# Editing an antibody against an ArsR family regulator

The target is a bacterial ArsR family transcriptional regulator.

Target sequence: MKLLFHPKRNEIELSSVLQALSDPIRLNIVAEIQLNGEKPCSYFEVPIAKSTMSHHLRTLREAGVVFVRRQGTQRFISIRTKDLEDKFPGLLHSILNAFEVSSKK

Starting heavy (HC) and light (LC) variable domains, each numbered sequentially: VH: EVQLVESGGGLVQPGGSLRLSCAASGFSIDLNSIHWVRQAPGKGLEWVASIDPFDGDTSYADSVKGRFTISADTSKNTAYLQMNSLRAEDTAVYYCARLNFIPIPDGRPEDFDYWGQGTLVTVSS VL: DIQMTQSPSSLSASVGDRVTITCRASQSIDDKNFAWYQQKPGKAPKLLIYSASTLQSGVPSRFSGSRSGTDFTLTISSLQPEDFATYYCQQFSDDLRVTFGQGTKVELK

Backbone model:
């Protein structure tokens, strides 16, 4: 089985996390997972997309924001909550709160 | 609605090549594994190849490894099976399939497996 | 690679009979990676049971699946006319490899 790359906890960098979260699509993905928990990656599919959703999920994974596990023919995605909270206490919560507030009209 | 439509089958001589297409609609192949399964006349199902477009991961049955190549073009929502060095024993109906059957717990409709109608490949002199 | 050995290769039965088909895996596999399919001539296979024992939506309750060690069993408690078909077991590995059993043809006696 080919293992997906995930940075170790001590390899997660603040600049990489912030860059991964600098995109509205990726912010929506992370907010959805935080609200509803682990999802199959296919949950985020769109029938027609300007850019591929797999690129967004890979960007989040390689930055250490999310973890992707395989089960049979499917992949499941969750937030690396413990790792992010240990490295950057309160960071993800603050970002997602600000995102929610900025999305209200 | 979910559909998978195979095309590109036909008659080909031994040693020849053929490319099959699997066009998906109603879902994105971007985040779904796609599988090719074949069935020789009067015989059972035989898995051929799989692709996960997420990272481009692929797997092949030993009987086709080195001769067949599975690929995906997510911008066209289409998977392909390039078949080279074809042999008589490759004669079969080729199905493409999405094989999702682990339930989604959040109350959204379950994803189901879907199979195309199949496309016939005949390898003979 | 995991081998899936189905038995019997074929069987003849009457409407109302109890039918049992066995699929043996060459090594232990996760139940979530195991399924049973039904196929009728000229049609693509149809999923019957997934995760070894869970019936797919719309599948009659006369179908059931079970496991003992490396042996997986499909049972039809009372065979109906529409159940004459070929049945396949299938497993998935986490490296995208798929294995089918060779099939069991259920025929009218």
């Amino acid at each position: 089985m080919k293992l997906l790359f995930h940075p170790k906890r001590n390899e997660i960098e603040l600049s990489s996390v912030l860059q991964a979260l600098s995109d509205p699509i990726r912010l929506n993905i992370v907010a959805e997972i935080q609200l509803n928990g682990e999802k199959p990656c296919s949950y985020f599919e769109v029938p027609i997309a300007k850019s591929t959703m797999s690129h967004h999920l890979r960007t989040l994974r390689e930055a250490g924001v999310v973890f992707v596990r395989r089960q049979g023919t499917q992949r499941f995605i969750s937030i690396r909550t413990k790792d992010l909270e240990d490295k950057f206490p309160g960071l993800l919560h603050s970002i997602l709160n600000a995102f929610e507030v900025s999305s209200k009209k | 609605e979910v559909q998978l439509v195979e095309s590109g089958g036909g008659l080909v001589q031994p040693g020849g090549s053929l490319r099959l297409s699997c066009a998906a609609s109603g879902f994105s192949i971007d985040l779904n594994s796609i599988h090719w399964v074949r069935q020789a006349p009067g015989k059972g199902l035989e898995w051929v190849a799989s692709i996960d477009p997420f990272d481009g991961d692929t797997s092949y049955a030993d009987s086709v490894k080195g001769r067949f190549t599975i690929s995906a073009d997510t911008s066209k929502n289409t998977a392909y099976l390039q078949m080279n060095s074809l042999r008589a024993e490759d004669t079969a109906v080729y199905y493409c399939a999405r094989l999702n059957f682990i339930p989604i717990p959040d109350g959204r409709p379950e994803d189901f497996d879907y199979w195309g109608q199949g496309t016939l490949v005949t390898v003979s002199s | 690679d995991i081998q899936m050995t189905q038995s019997p290769s074929s069987l003849s039965a009457s409407v109302g009979d109890r039918v049992t088909i066995t699929c043996r895996a060459s090594q232990s596999i996760d139940d979530k990676n195991f399924a049973w399919y039904q196929q009728k001539p000229g049609k693509a296979p149809k999923l019957l049971i997934y995760s070894a024992s869970t019936l797919q939506s719309g599948v009659p309750s006369r179908f059931s699946g079970s496991r003992s060690g490396t042996d997986f069993t499909l049972t039809i408690s009372s065979l109906q006319p529409e159940d004459f078909a070929t049945y396949y077991c299938q497993q998935f590995s986490d490296d995208l490899r798929v294995t089918f059993g060779q099939g069991t043809k259920v025929e009218l006696k």

Every structure and binding outcome here comes from computation, not measurement.

## HC Asn32→His, HC Asn100→Asp, LC Ser93→Arg

HC Asn32 hydrogen-bonds to target Glu45, HC Asn100 packs against target Gln74, and LC Ser93 grazes target Gly72. Do these edits gain affinity?

No, predicted affinity is about unchanged. Histidine adds packing on target Ser42 and the original contacts persist, but HC Leu31 loses target Phe44. The starting design remains the reference.

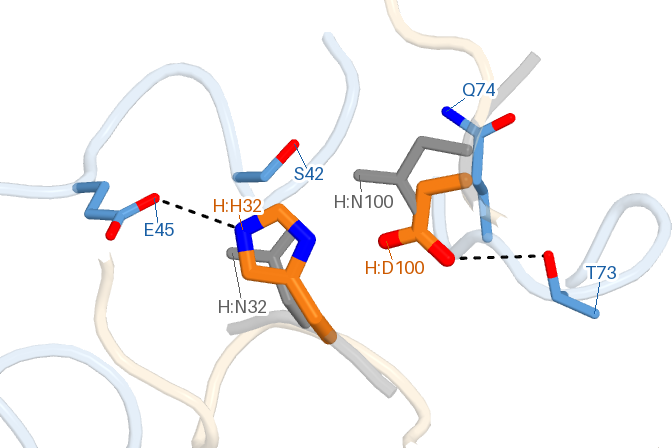
HC Asn32→His and Asn100→Asp by target Ser42, Glu45 and Gln74, with old side chains gray, new ones orange and the target blue. Each close-up shows one of several predicted models, with close polar atoms joined by dashes; some don't hold up in repeat predictions, and the text doesn't count them.

## HC Asn32→His, HC Asn100→Asp, LC Phe92→Glu

The same HC edits accompany replacement of LC Phe92, which packs against target Thr73. How would you describe the impact on binding?

Positive, the prediction says, making this the reference. Glutamate packs against target Gly72 and Thr73 and hydrogen-bonds to the latter, which phenylalanine's ring cannot do. Comparison with the previous candidate points to this edit, though leaving LC Ser93 intact may also matter.

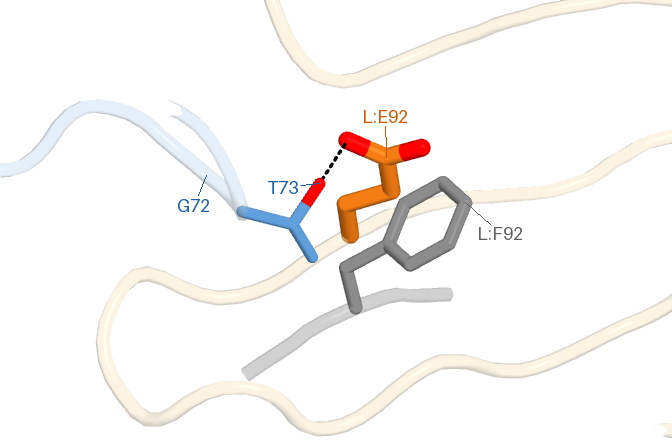
LC Phe92→Glu by target Gly72 and Thr73.

## HC Asp30→Ile, HC Asp57→Ser, LC Asp94→Ser

HC Asp30 hydrogen-bonds to target Ser51 and Ser54, HC Asp57 pairs with target Arg70, and LC Asp94 bonds to target Gly72's backbone. Do the edits reduce binding?

Yes, predicted binding falls sharply, and no reliable pose emerges. Removing three carboxylates probably strips away polar anchors on this basic surface.

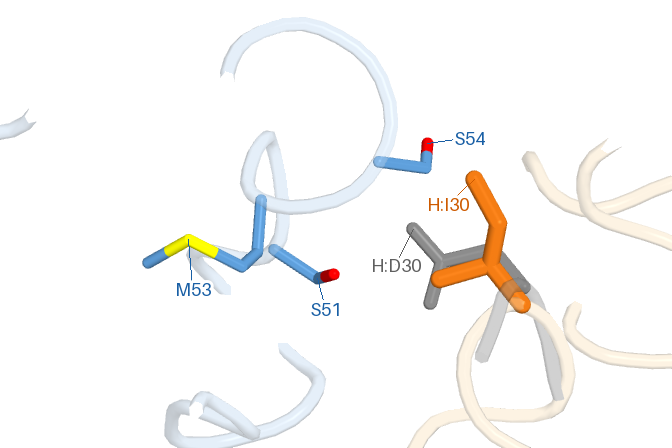
HC Asp30→Ile overlaid on the reference pose, by target Ser51, Met53 and Ser54.

## HC Asp52→Gln, HC Pro53→Thr, HC Glu110→Asp

HC Asp52 forms a salt bridge with target Arg75; the other two lack steady contacts. Does this candidate weaken or strengthen binding?

It strengthens modelled binding and becomes the reference. Glutamine gives up the salt bridge but still packs against target Arg75, and its longer reach may explain a new hydrogen bond to target Thr73's backbone. HC Asp110 meets target Pro40, while HC Thr53 makes no lasting contact. Credit cannot be divided.

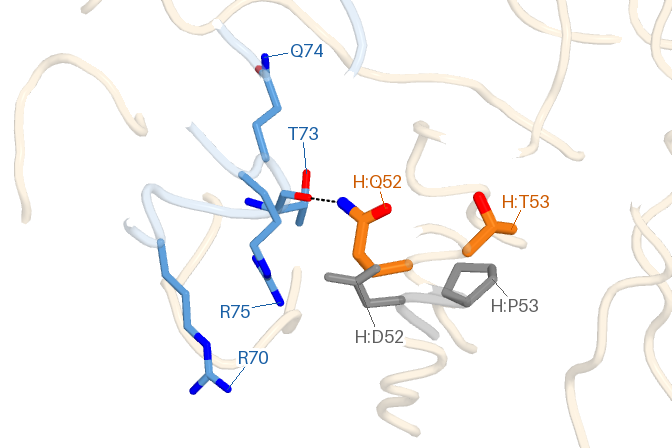
HC Asp52→Gln and Pro53→Thr by target Arg70, Thr73 and Arg75.

## HC His32→Tyr, LC Asn33→Arg, LC Ser93→Val

HC His32 bonds to target Glu45, LC Asn33 bonds to target Gln71, and LC Ser93 skims target Gly72 and Thr73. Does recognition improve?

No, predicted recognition is far worse, with no trustworthy placement. Tyrosine and arginine may be too large to preserve those hydrogen bonds.

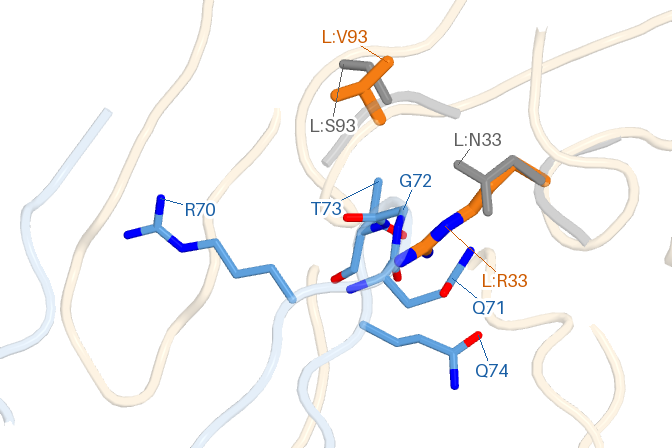
LC Asn33→Arg and Ser93→Val overlaid on the reference pose, by target Gln71, Gly72 and Thr73.

## HC Phe101→Trp, HC Ile102→Phe, LC Glu92→Tyr

Both HC residues bond through their backbones to target Gln74, with Ile102 also packing against target Gln71 and Phe76. LC Glu92 bonds to target Thr73. Is this a gain in affinity?

No, computed affinity drops steeply. HC Phe102 reaches target Pro40, but all those hydrogen bonds disappear. Larger rings plausibly push the HC loop away from the target strand.

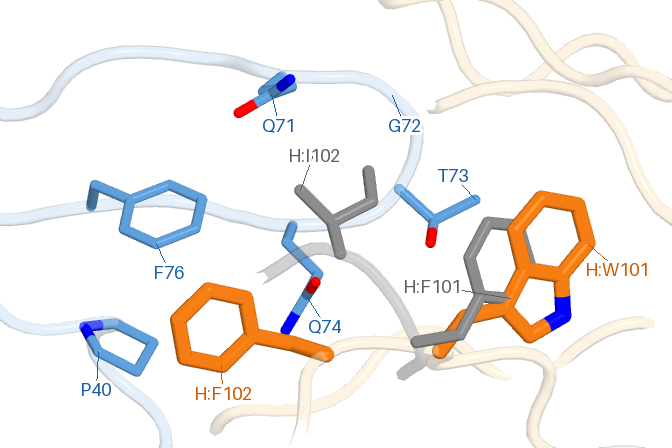
HC Phe101→Trp and Ile102→Phe by target Pro40, Gln74 and Phe76.

## HC Phe27→Trp, HC Asp57→Ser, LC Ser93→Glu

HC Asp57 engages target Met1, Lys2 and Arg75. HC Phe27 only brushes target Glu45, and LC Ser93 the target's Gly72–Thr73 turn. What is the impact?

Strongly negative in the prediction, leaving the pose uncertain. Short, neutral serine again replaces HC Asp57, a plausible culprit, though never tested alone.

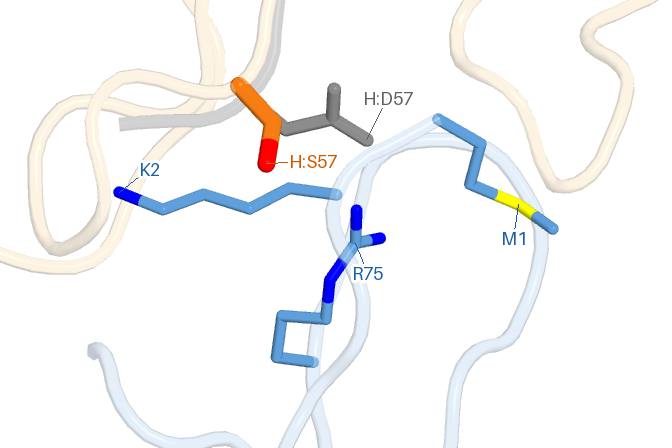
HC Asp57→Ser overlaid on the reference pose, by target Met1, Lys2 and Arg75.

## HC Gln52→Gly, LC Glu92→Phe, LC Leu96→Met

All three original residues touch target Thr73, the first two through hydrogen bonds. Is binding reduced?

Yes, modelled binding is greatly reduced. Phenylalanine and methionine still pack there, but glycine loses contact and the hydrogen bonds vanish. Packing alone seems insufficient around this threonine.

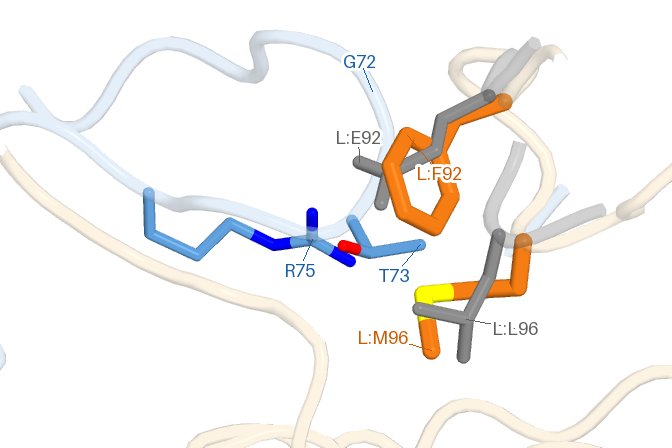
LC Glu92→Phe and Leu96→Met by target Gly72, Thr73 and Arg75.

## HC Asp30→Gly, HC Gly56→Leu, LC Asp94→Ile

HC Asp30 bonds to target Met53 and Ser54, HC Gly56 grazes target Lys2, and LC Asp94 bonds to target Gly72. Does binding weaken or strengthen?

It is predicted to weaken severely, without a dependable pose. Neither glycine nor isoleucine offers a side-chain hydrogen bond, so two anchors are probably lost.

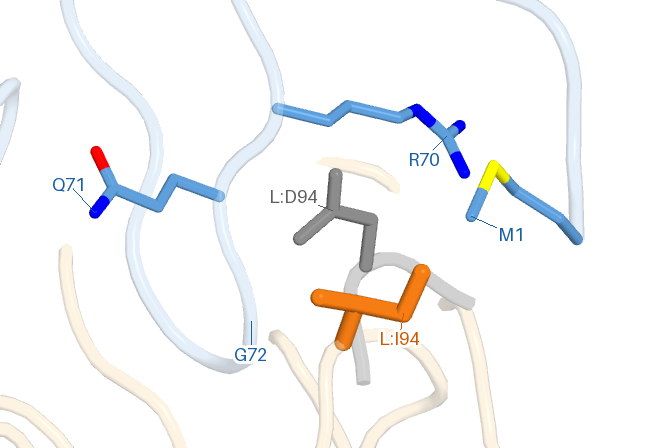
LC Asp94→Ile by target Arg70, Gln71 and Gly72.

## HC Phe54→Ile, LC Asp30→Phe, LC Ser93→Val

HC Phe54 nestles among target Cys41, Ser54, Leu57, Val68 and Arg75. LC Asp30 bonds to target Gln71, while LC Ser93 borders target Gly72. Is the target better recognized?

No, computed recognition deteriorates badly, and placement is unresolved. Isoleucine may underfill the ring's largely hydrophobic pocket, and LC Phe30 cannot replace the hydrogen bond.

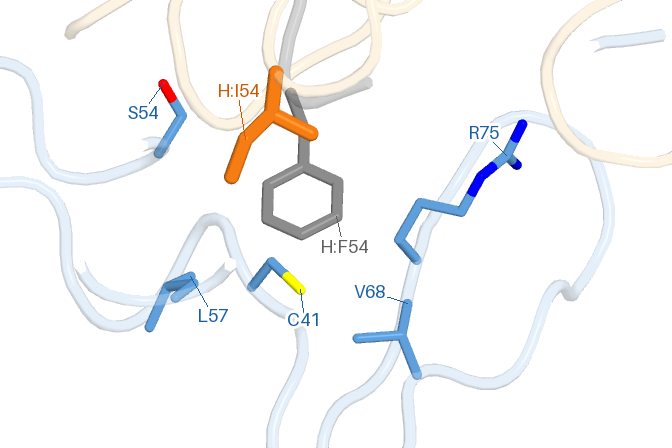
HC Phe54→Ile overlaid on the reference pose, by target Cys41, Leu57 and Val68.

## HC Ser28→Phe, HC Ile102→Leu, LC Asn33→Arg

HC Ser28 skims target Glu45 and Val46; HC Ile102 and LC Asn33 both contact target Gln71. Do these edits raise affinity?

No, expected affinity is much lower, with no convincing pose. Leucine is a conservative change, so crowding by phenylalanine or arginine seems likelier, though unproven.

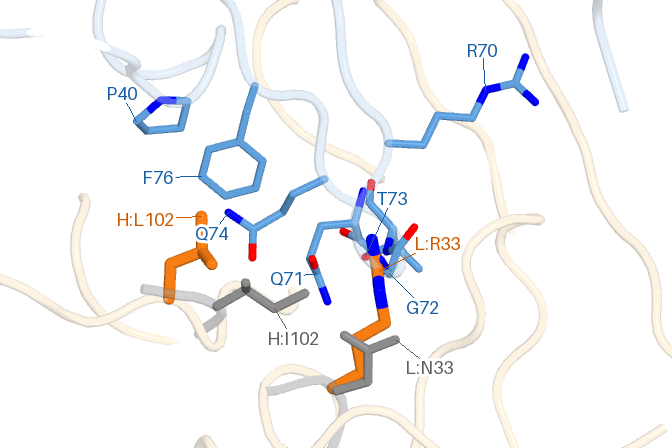
HC Ile102→Leu and LC Asn33→Arg overlaid on the reference pose, by target Gln71, Gln74 and Phe76.

## HC Pro103→Gly, HC Asp106→Glu, LC Ser93→Arg

HC Pro103 brushes target Phe76, HC Asp106 has no steady partner, and LC Ser93 grazes target Gly72 and Thr73. How is binding affected?

Positively, as modelled, and this becomes the reference. The contacts do not explain it: none is gained, and HC Asp57's salt bridge to target Arg75 is among those lost. Glycine might let the loop relax.

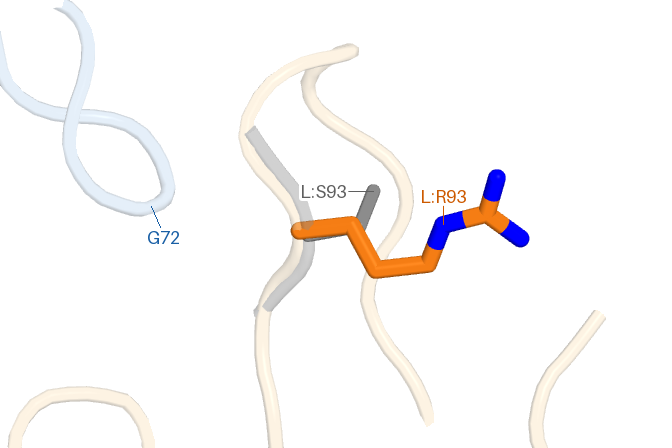
LC Ser93→Arg by target Gly72.

## HC Asp30→Thr, HC Gln52→Lys, LC Leu96→Ser

HC Asp30 bonds to target Ser54, HC Gln52 contacts target Thr73 and Arg75, and LC Leu96 packs against that threonine. Does binding decline?

Yes, predicted binding declines sharply, and no firm pose remains. Lysine would put positive charge beside target Arg75, while threonine and serine may not preserve the old contacts.

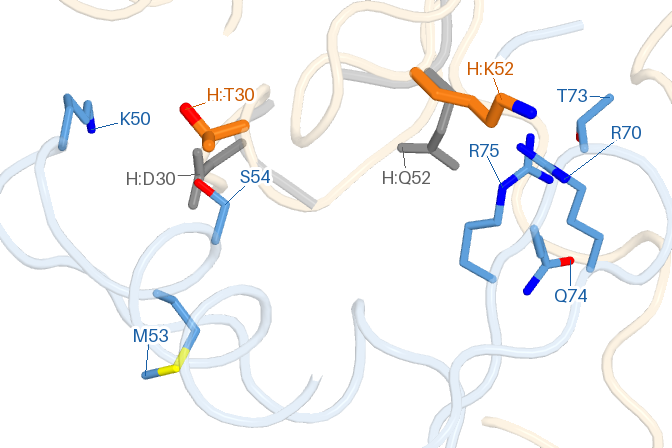
HC Asp30→Thr and Gln52→Lys overlaid on the reference pose, by target Ser54, Thr73 and Arg75.

## HC Phe27→Gly, HC Gly103→Ala, LC Asp94→Glu

The HC residues lightly touch target Glu45 and Phe76, respectively; LC Asp94 bonds to target Gly72. Is binding weaker or stronger?

Much weaker in the model. The pose shifts, both HC positions lose contact, and glutamate misses the hydrogen bond. Charge alone may not suffice at LC position 94, though removing HC Phe27 could also unsettle its loop.

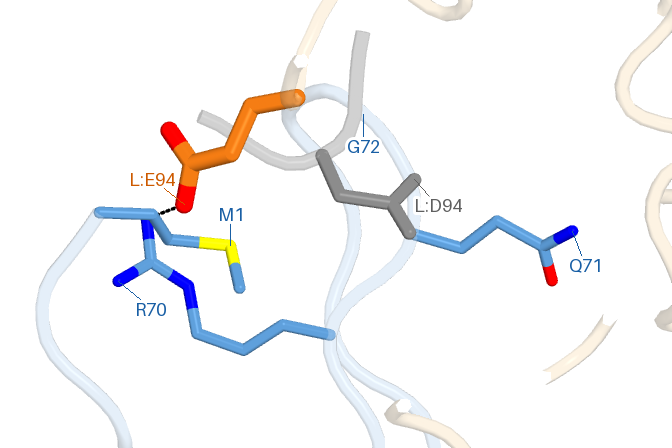
LC Asp94→Glu by target Arg70, Gln71 and Gly72.

## HC Gly56→Lys, LC Asn33→Gly, LC Asp95→Asn

HC Gly56 borders target Lys2, LC Asn33 bonds to target Gln71, and LC Asp95 packs against target Met1. Does this confer better recognition?

No, predicted recognition worsens greatly. The antibody moves, the hydrogen bond disappears, and HC Asp57 releases target Met1 and Lys2. A more positive binder may repel the target's amino terminus.

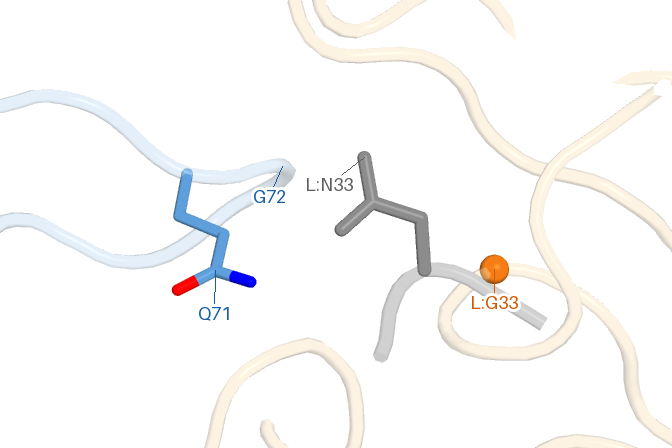
LC Asn33→Gly by target Gln71 and Gly72.

## HC Ser33→Tyr, LC Lys32→Arg, LC Asp94→Asn

HC Ser33 and LC Asp94 bond to the backbones of target Thr73 and Gly72, respectively; LC Lys32 packs against target Gln71. Is affinity gained?

No, computed affinity falls steeply, with no credible pose. Tyrosine may crowd the turn, and asparagine keeps aspartate's size but lacks its charge.

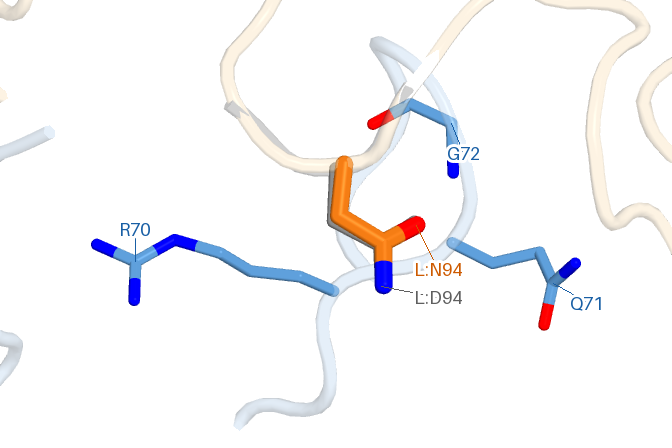
LC Asp94→Asn overlaid on the reference pose, by target Arg70, Gln71 and Gly72.

## What this target wants

The best design carries HC Asn32→His, Asp52→Gln, Pro53→Thr, Asn100→Asp, Pro103→Gly, Asp106→Glu and Glu110→Asp, plus LC Phe92→Glu and Ser93→Arg. Its predicted binding far exceeds the starting design's, with moderate confidence in the interface.

Final sequences: VH: EVQLVESGGGLVQPGGSLRLSCAASGFSIDLHSIHWVRQAPGKGLEWVASIQTFDGDTSYADSVKGRFTISADTSKNTAYLQMNSLRAEDTAVYYCARLDFIGIPEGRPDDFDYWGQGTLVTVSS VL: DIQMTQSPSSLSASVGDRVTITCRASQSIDDKNFAWYQQKPGKAPKLLIYSASTLQSGVPSRFSGSRSGTDFTLTISSLQPEDFATYYCQQERDDLRVTFGQGTKVELK

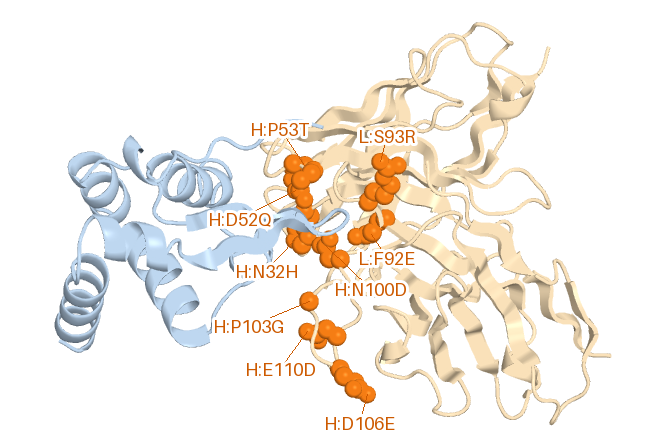
The final complex, with the target pale blue, the binder pale orange and edited side chains as orange spheres.

The predictions favor surrounding the target's Gln71–Gln74 turn with hydrogen bonds: from polar HC Ser33, HC Gln52 and LC Asn33, acidic LC Asp30, Glu92 and Asp94, and the backbones of HC Phe101 and Ile102. They also favor hydrophobic HC Leu31 and Phe54 near target Cys41, with aspartates at HC 30, 55 and 57 facing target Ser54, Arg75 and Lys2.

They disfavor extra bulk around the turn, lysine beside the target's basic residues, and replacing HC Asp30, HC Asp57, LC Asn33 or LC Asp94. Because edits always came in groups, each single-position preference remains an inference.